Side-chain swaps in a nanobody directed at a UPF0158 family protein

The target was a UPF0158 family protein from Bullifex porci, or possibly one domain of it. The site addressed by the binder was largely helical, with aromatic side chains lying among acidic and basic ones. The binder was a nanobody (VHH) of 115 residues. All structures and binding effects described here were computed, and none was measured.

Target sequence: MKVNVKEIAQELQTLSDEDCFYYNKTTGELEYFNSEQENPNDLDIDEIDEDENFVALPSKYSIDDYGIMKDFMFAQKDKKIHDAIYDAIHQKGAFRKFRQVIEQAGILQKWYEFRDKEYEDIVKEWCETNGLEWE

Starting nanobody: QVQLQESGGGLVQPGGSLRLSCAASGSISDADFVGWYRQPPGKQREWVATIFDDSYTYYADSVKGRFAISRDNAKNTVYLQMNDLKPEDTAVYYCNAMWQGSRSWGQGTQVTVSS

The predicted pose of the binder on its target:
């Protein structure tokens, strides 16, 4: 099976720190496991971690969302926009202030496209590390 | 795809200096930005410095005043001058570039600062 990079990247963006997702190499689908709930097949997370058919997704701890905002700032050639983002992300509530600046500058869609591509790159690196083909 | 190759790492005493170089296969003047990251032993990779253009350089708080990033567009090379090195600066240093939304990483160069 080939990994659908866009699909997995979208799922990563919705994860919380407590979500556990595994890629099922046989079906090509994501399997959700929650240590606080019963699993449909009586499998637990320790057994899934040891099963070669399942590959854990990148953890949210390994994804640097703040770094993605900084890289978006570095990519802005307009000095006024660049400086406004800089000020926003160096204050408390950086994510909220960043959102306000890019909305006011009219580049919210550019931000979503940039973030999506960064997450896709994360998925591609995950595929390479785990010997998975992707599309 | 821009290919990146780091050089200039090594073993140095605390308080010493090193200059890292990052040679690029593509035009660095066309890059969105170029930067340096490092990965200390047993820790996650962390950002060090970025050059957006010749007038805009940015640094992590831990290296401000000690490190200087610069570039030479004619040689397609970015430099990281590291002064007043400390044991906590020990890491594998990686060059990174963003070109038209495509990110490239170098293979890394080891910097060891022994106390």
């Amino acid at each position: 099976m080939k990994v659908n990079v866009k699909e997995i990247a979208q799922e990563l963006q919705t994860l919380s720190d407590e979500d556990c997702f595994y890629y099922n190499k046989t079906t090509g689908e994501l399997e959700y496991f929650n240590s606080e709930q019963e699993n449909p097949n009586d499998l637990d997370i320790d057994e899934i971690d040891e099963d070669e058919n399942f590959v854990a997704l990148p953890s949210k701890y390994s994804i640097d969302d703040y770094g993605i905002m900084k890289d978006f700032m570095f990519a802005q050639k307009d000095k006024k926009i660049h400086d406004a983002i800089y000020d926003a992300i160096h204050q408390k509530g950086a994510f909220r202030k960043f959102r306000q600046v890019i909305e006011q500058a009219g580049i919210l869609q550019k931000w979503y496209e940039f973030r999506d591509k960064e997450y896709e790159d994360i998925v591609k690196e995950w595929c390479e590390t785990n010997g998975l083909e992707w599309e | 795809q821009v290919q990146l190759q780091e050089s200039g790492g090594g073993l140095v005493q605390p308080g010493g200096s090193l200059r890292l170089s990052c040679a690029a296969s593509g035009s660095i003047s066309d890059a969105d930005f170029v930067g340096w990251y490092r990965q200390p032993p047993g820790k996650q990779r962390e950002w060090v410095a970025t050059i957006f253009d010749d007038s805009y350089t940015y640094y992590a708080d831990s290296v401000k005043g000690r490190f200087a990033i610069s570039r030479d567009n004619a040689k397609n090379t970015v430099y990281l001058q590291m002064n007043d090195l400390k044991p906590e600066d020990t890491a594998v240093y990686y060059c990174n570039a963003m070109w038209q939304g495509s990110r490239s990483w170098g293979q890394g160069t080891q910097v060891t600062v022994s106390s």

Residues were numbered sequentially along each chain, not by an antibody scheme. In the starting model, target Phe74 was surrounded by binder Phe33 from CDR1 and Thr50, Phe52 and Tyr58 from CDR2, while CDR3 reached target Asp71, Phe114, Lys117 and Glu118. Each mutant was made from, and compared with, the best design up to that point, termed the template.

1. My read on F33Y, in CDR1, was a loss in predicted affinity. Binder Phe33 had rested against target Asp71 and Phe74. Tyrosine kept these contacts and also touched target Ala75, while binder Tyr37 gained a hydrogen bond to Asp71. The added contacts did not explain the loss, although the new hydroxyl may have been costly to shield from water. The swap was discarded.

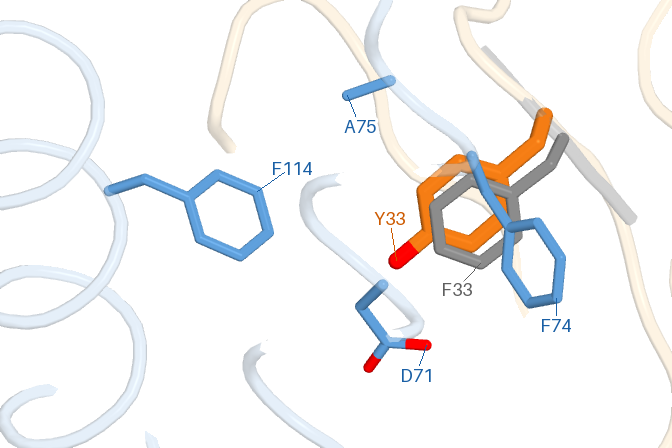
The F33Y swap, with the old side chain in gray, the new one in orange, and target Asp71, Phe74, Ala75 and Phe114 in blue. Each close-up shows one of several predicted models, with close polar atoms joined by dashes; the text follows the consensus of the predictions, so the two can differ.

2. The R103H mutant was predicted to bind far less tightly than the template. Arg103, in the binder's CDR3, had formed salt bridges with target Asp71 and Glu118, and with histidine the nanobody could not be placed reliably. Being shorter and mostly uncharged at neutral pH, histidine was probably unable to bridge these carboxylates. Arginine was retained.

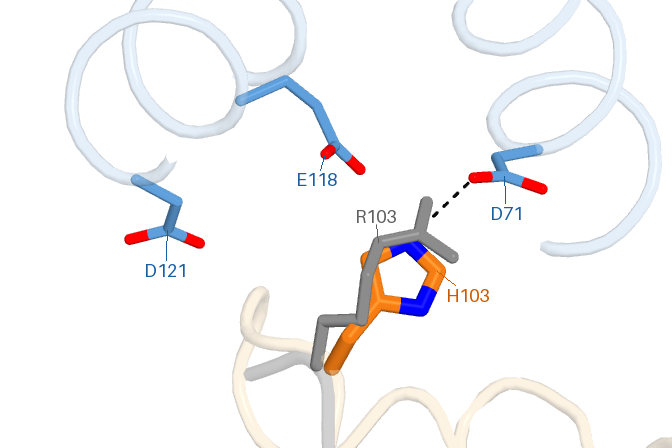
The R103H swap beside target Asp71, Glu118 and Asp121.

3. In the model, V34M appeared to leave the binder no better or worse at binding the target. Neither valine nor methionine at this CDR1 position made a lasting target contact. The neighbouring Phe33 picked up a contact with target Ala75, but without evident benefit, and the template was unchanged.

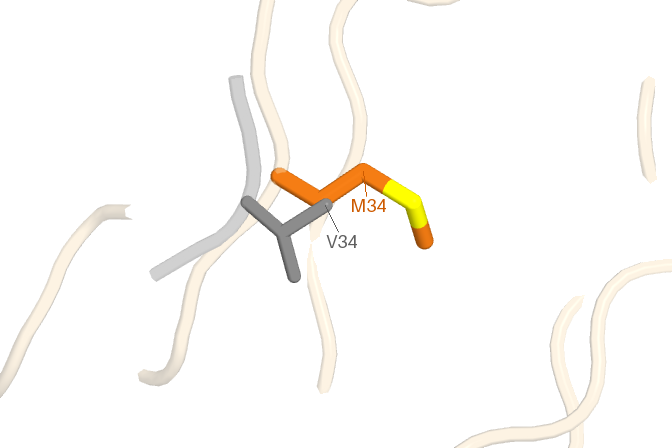
The V34M swap, with no target residue near enough to be drawn.

4. My read on D54S, in CDR2, was probably no real difference in computed affinity. Neither side chain engaged the target steadily, which suggested that the negative charge at this position contributed little to the interface. Asp54 stayed in the template.

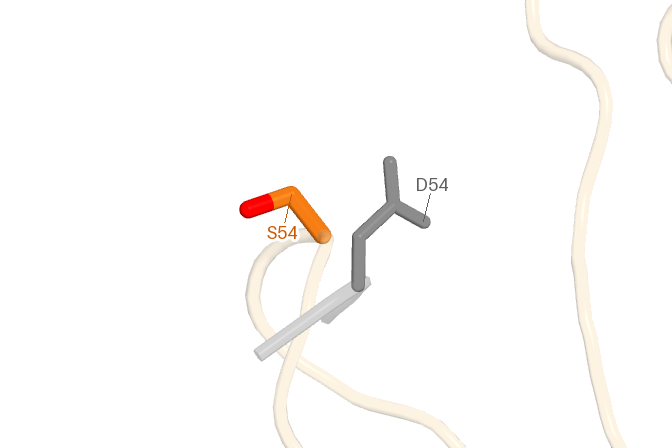
The D54S swap, with no target residue within drawing range.

5. The complex between the target and the T50K mutant was predicted to be far weaker than that of the template. Binder Thr50, in CDR2, had lain against target Phe74, whereas the lysine variant had no well-defined binding mode. A long, charged side chain probably fitted poorly where a compact one had met the aromatic ring. The swap was rejected.

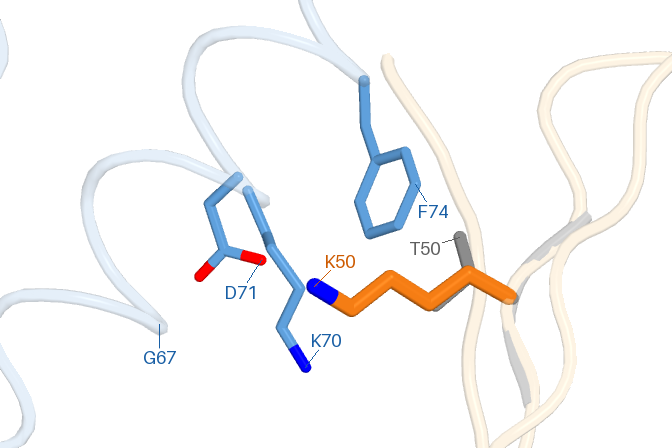
The T50K variant laid onto the template's pose, with target Gly67, Lys70, Asp71 and Phe74.

6. As modelled, D32H left the binder much worse at binding the target. Asp32, in CDR1, had touched target Ala75, and no dependable arrangement of the complex emerged with histidine. Either the bulkier ring or the loss of negative charge near target Lys77 could have been responsible. Aspartate was kept.

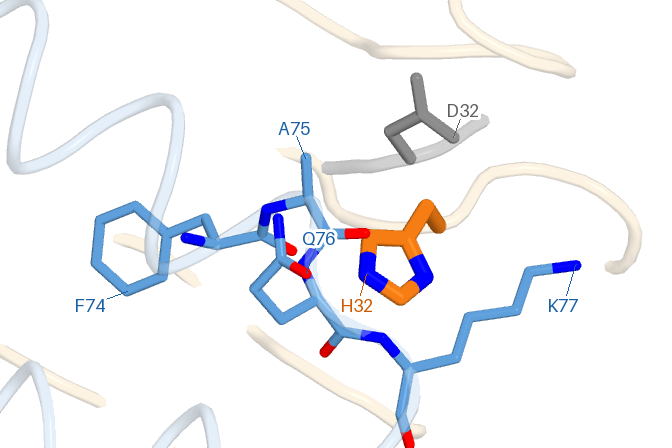
The D32H swap beside target Phe74, Ala75, Gln76 and Lys77.

7. My read on T57A, in CDR2, was a gain in predicted affinity. Neither threonine nor alanine held a contact with the target. Binder Phe33 newly reached target Ala75, but this had also happened with V34M to no advantage, so the contacts did not account for the gain. An indirect effect on the loop next to binder Tyr58 was possible. The T57A mutant became the template.

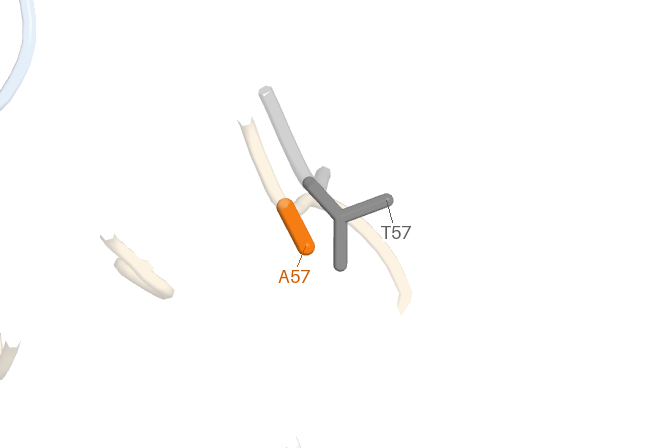
The T57A swap, with no target residue close enough to appear.

8. The S55G mutant was predicted to bind far less tightly than the template. Ser55, in CDR2, had no stable target contact to lose, yet the position of the mutant on the target became uncertain. Glycine permits more backbone conformations and may have unsettled the loop as it was then composed. The swap was not carried forward.

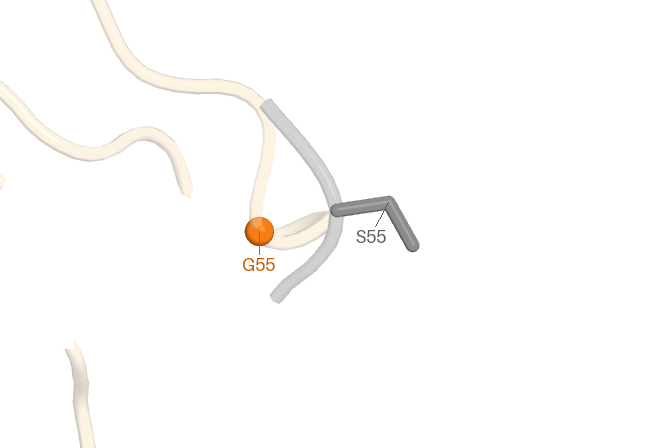
The S55G variant laid onto the template's pose, with no target residue near enough to be drawn.

9. In the model, F33G appeared to leave the binder far worse at binding the target. The ring of binder Phe33 had covered target Asp71, Phe74 and Ala75, and without it no convincing complex was obtained. Removing the side chain presumably left a gap in the middle of the interface. Together with F33Y, this pointed to a preference for a large, nonpolar ring, and phenylalanine was retained.

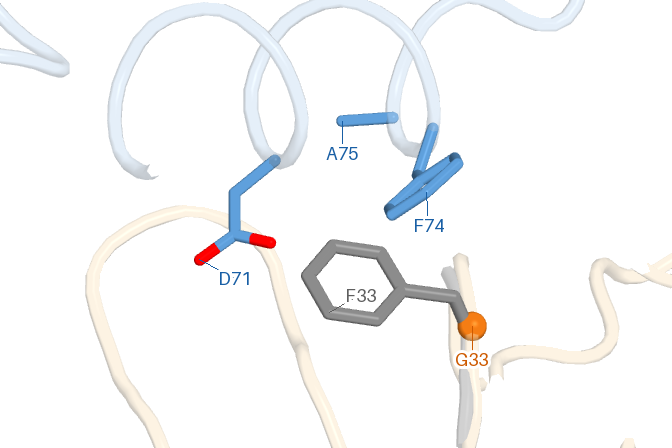
The F33G variant laid onto the template's pose, with target Asp71, Phe74 and Ala75.

10. My read on Y58W, in CDR2, was a loss in expected affinity. Binder Tyr58 had nestled against target Phe74, His82 and Tyr86 and was hydrogen-bonded to His82. Tryptophan touched the same residues but lost the hydrogen bond. A larger aromatic surface apparently could not make up for that polar interaction, and the template kept tyrosine.

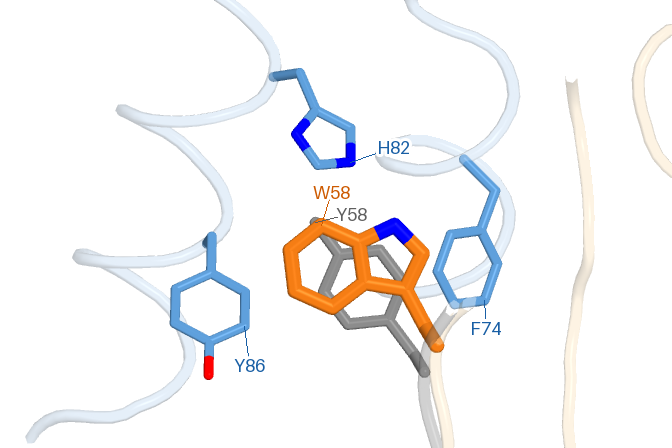
The Y58W swap among target Phe74, His82 and Tyr86.

11. The complex between the target and the M98L mutant was computed to be far weaker than that of the template. Both methionine and leucine at this CDR3 position lay against target Phe114, and framework Gln44 of the binder gained a contact with target Ser62. The contacts therefore offered no explanation for so large a loss. Branched leucine may have adapted less well than flexible methionine to the space beside the ring. Met98 remained.

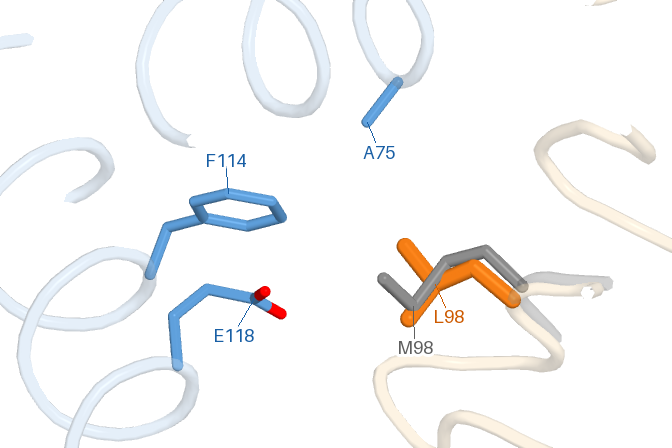
The M98L swap beside target Ala75, Phe114 and Glu118.

12. As modelled, Y56G left the binder better at binding the target. Tyr56, in CDR2, had been hydrogen-bonded to target Lys79 in the starting design but only grazed it in the template. Glycine made no persistent contact, while binder Tyr58 gained one with target Met73. Shedding a bulky, little-used side chain may have let the loop settle more favorably. The swap joined T57A in the template.

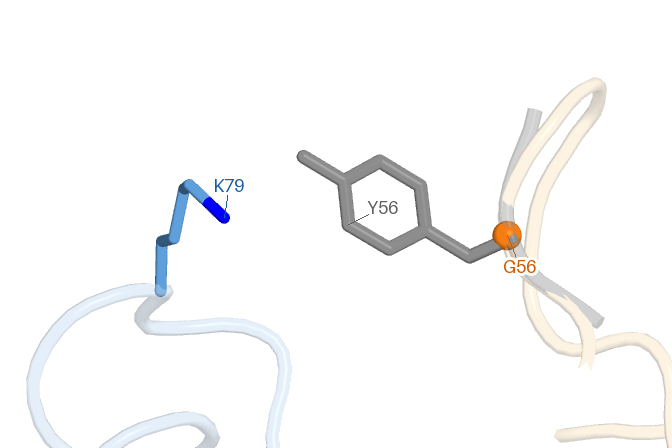
The Y56G swap beside target Lys79.

13. My read on F52L, in CDR2, was a gain in predicted affinity. In the template, binder Phe52 had leaned on target His82, whereas leucine met target Phe74. Binder Asp32 and Asp53 now formed salt bridges with target Lys77. In exchange, Asp32 gave up its contact with target Ala75 and its backbone hydrogen bond to Lys77, and binder Tyr58 left target Met73. The smaller hydrophobic side chain probably allowed a shift that paired these charges. The swap was added to the template.

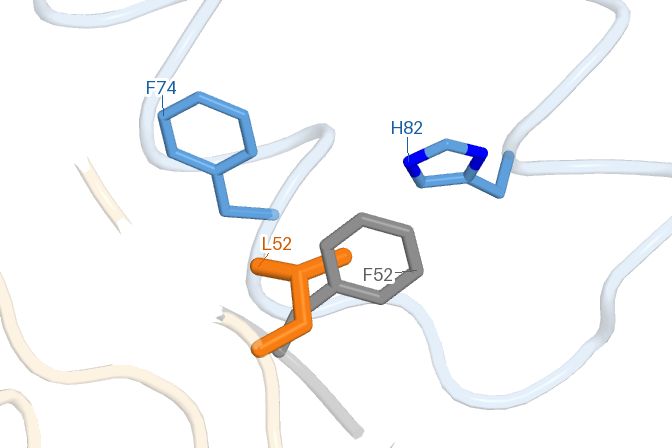
The F52L swap beside target Phe74 and His82.

14. The S55G mutant, made this time from the template carrying Leu52 and Gly56, was predicted to bind about as tightly as that template. Neither serine nor glycine contacted the target consistently. The contrast with the eighth mutant suggested that tolerance of glycine depended on the rest of CDR2, although the roles of F52L and Y56G could not be separated. Serine was kept.

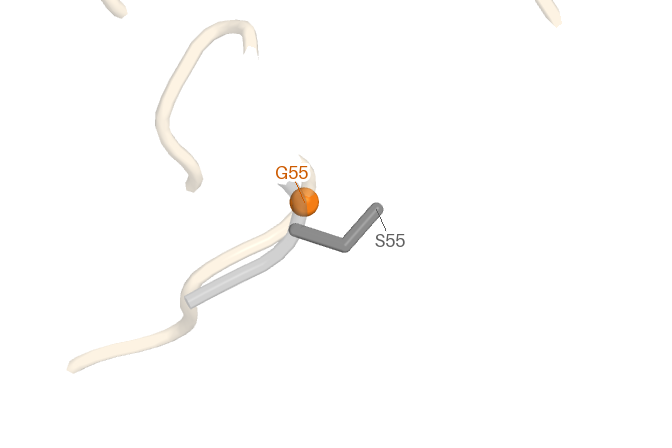
The S55G swap, with no target residue close enough to be shown.

15. In the model, Y58W on this same template appeared to leave the binder worse at binding the target. Binder Tyr58 had lain against target Phe74 and Tyr86 while hydrogen-bonding to target His82. Tryptophan touched each of them but again lacked the bond. The same loss in a second background supported the inference that this hydrogen bond mattered, and the swap was discarded.

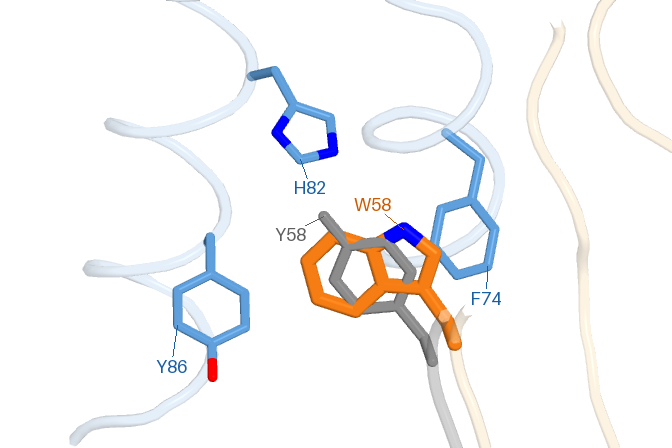
The Y58W swap with target Phe74, His82 and Tyr86.

The best design overall was the thirteenth mutant, which combined F52L, Y56G and T57A, all in CDR2. It was predicted to bind far better than the starting nanobody, although its interface was modelled with only moderate confidence.

Final nanobody: QVQLQESGGGLVQPGGSLRLSCAASGSISDADFVGWYRQPPGKQREWVATILDDSGAYYADSVKGRFAISRDNAKNTVYLQMNDLKPEDTAVYYCNAMWQGSRSWGQGTQVTVSS

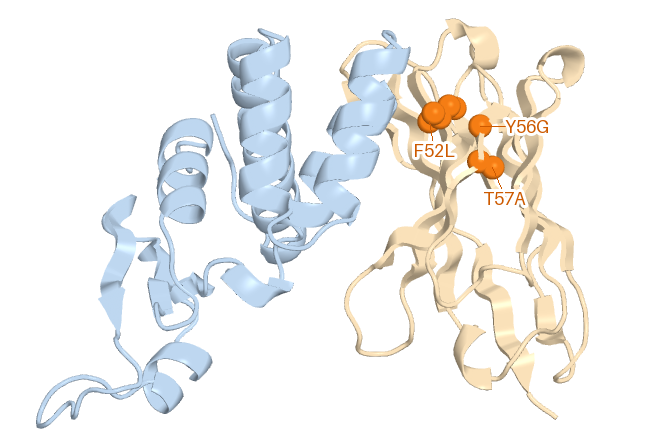
The whole final complex, with the target in pale blue, the binder in pale orange, and the side chains changed by F52L, Y56G and T57A as orange spheres.

Taken together, the predictions favored a binder that enclosed target Phe74 with Phe33, Trp47, Thr50, Leu52 and Tyr58. Among the side chains compared, they preferred a nonpolar ring at binder position 33, a compact residue at 50, leucine over phenylalanine at 52, and at 58 a tyrosine able to hydrogen-bond to target His82. Methionine at binder position 98 was the preferred partner for target Phe114, and small residues suited binder positions 56 and 57, away from direct contact.

Around this core, the predictions favored complementary charges: binder Arg103 with target Asp71 and Glu118, and binder Asp32 and Asp53 with target Lys77. Binder Arg45 also paired with target Glu125 in the final model, although it, like Trp47 and Asp53, was never varied. The changes to avoid were histidine at binder position 32 or 103, lysine at 50, tyrosine or glycine at 33, tryptophan at 58 and leucine at 98, while glycine at 55 was at best neutral.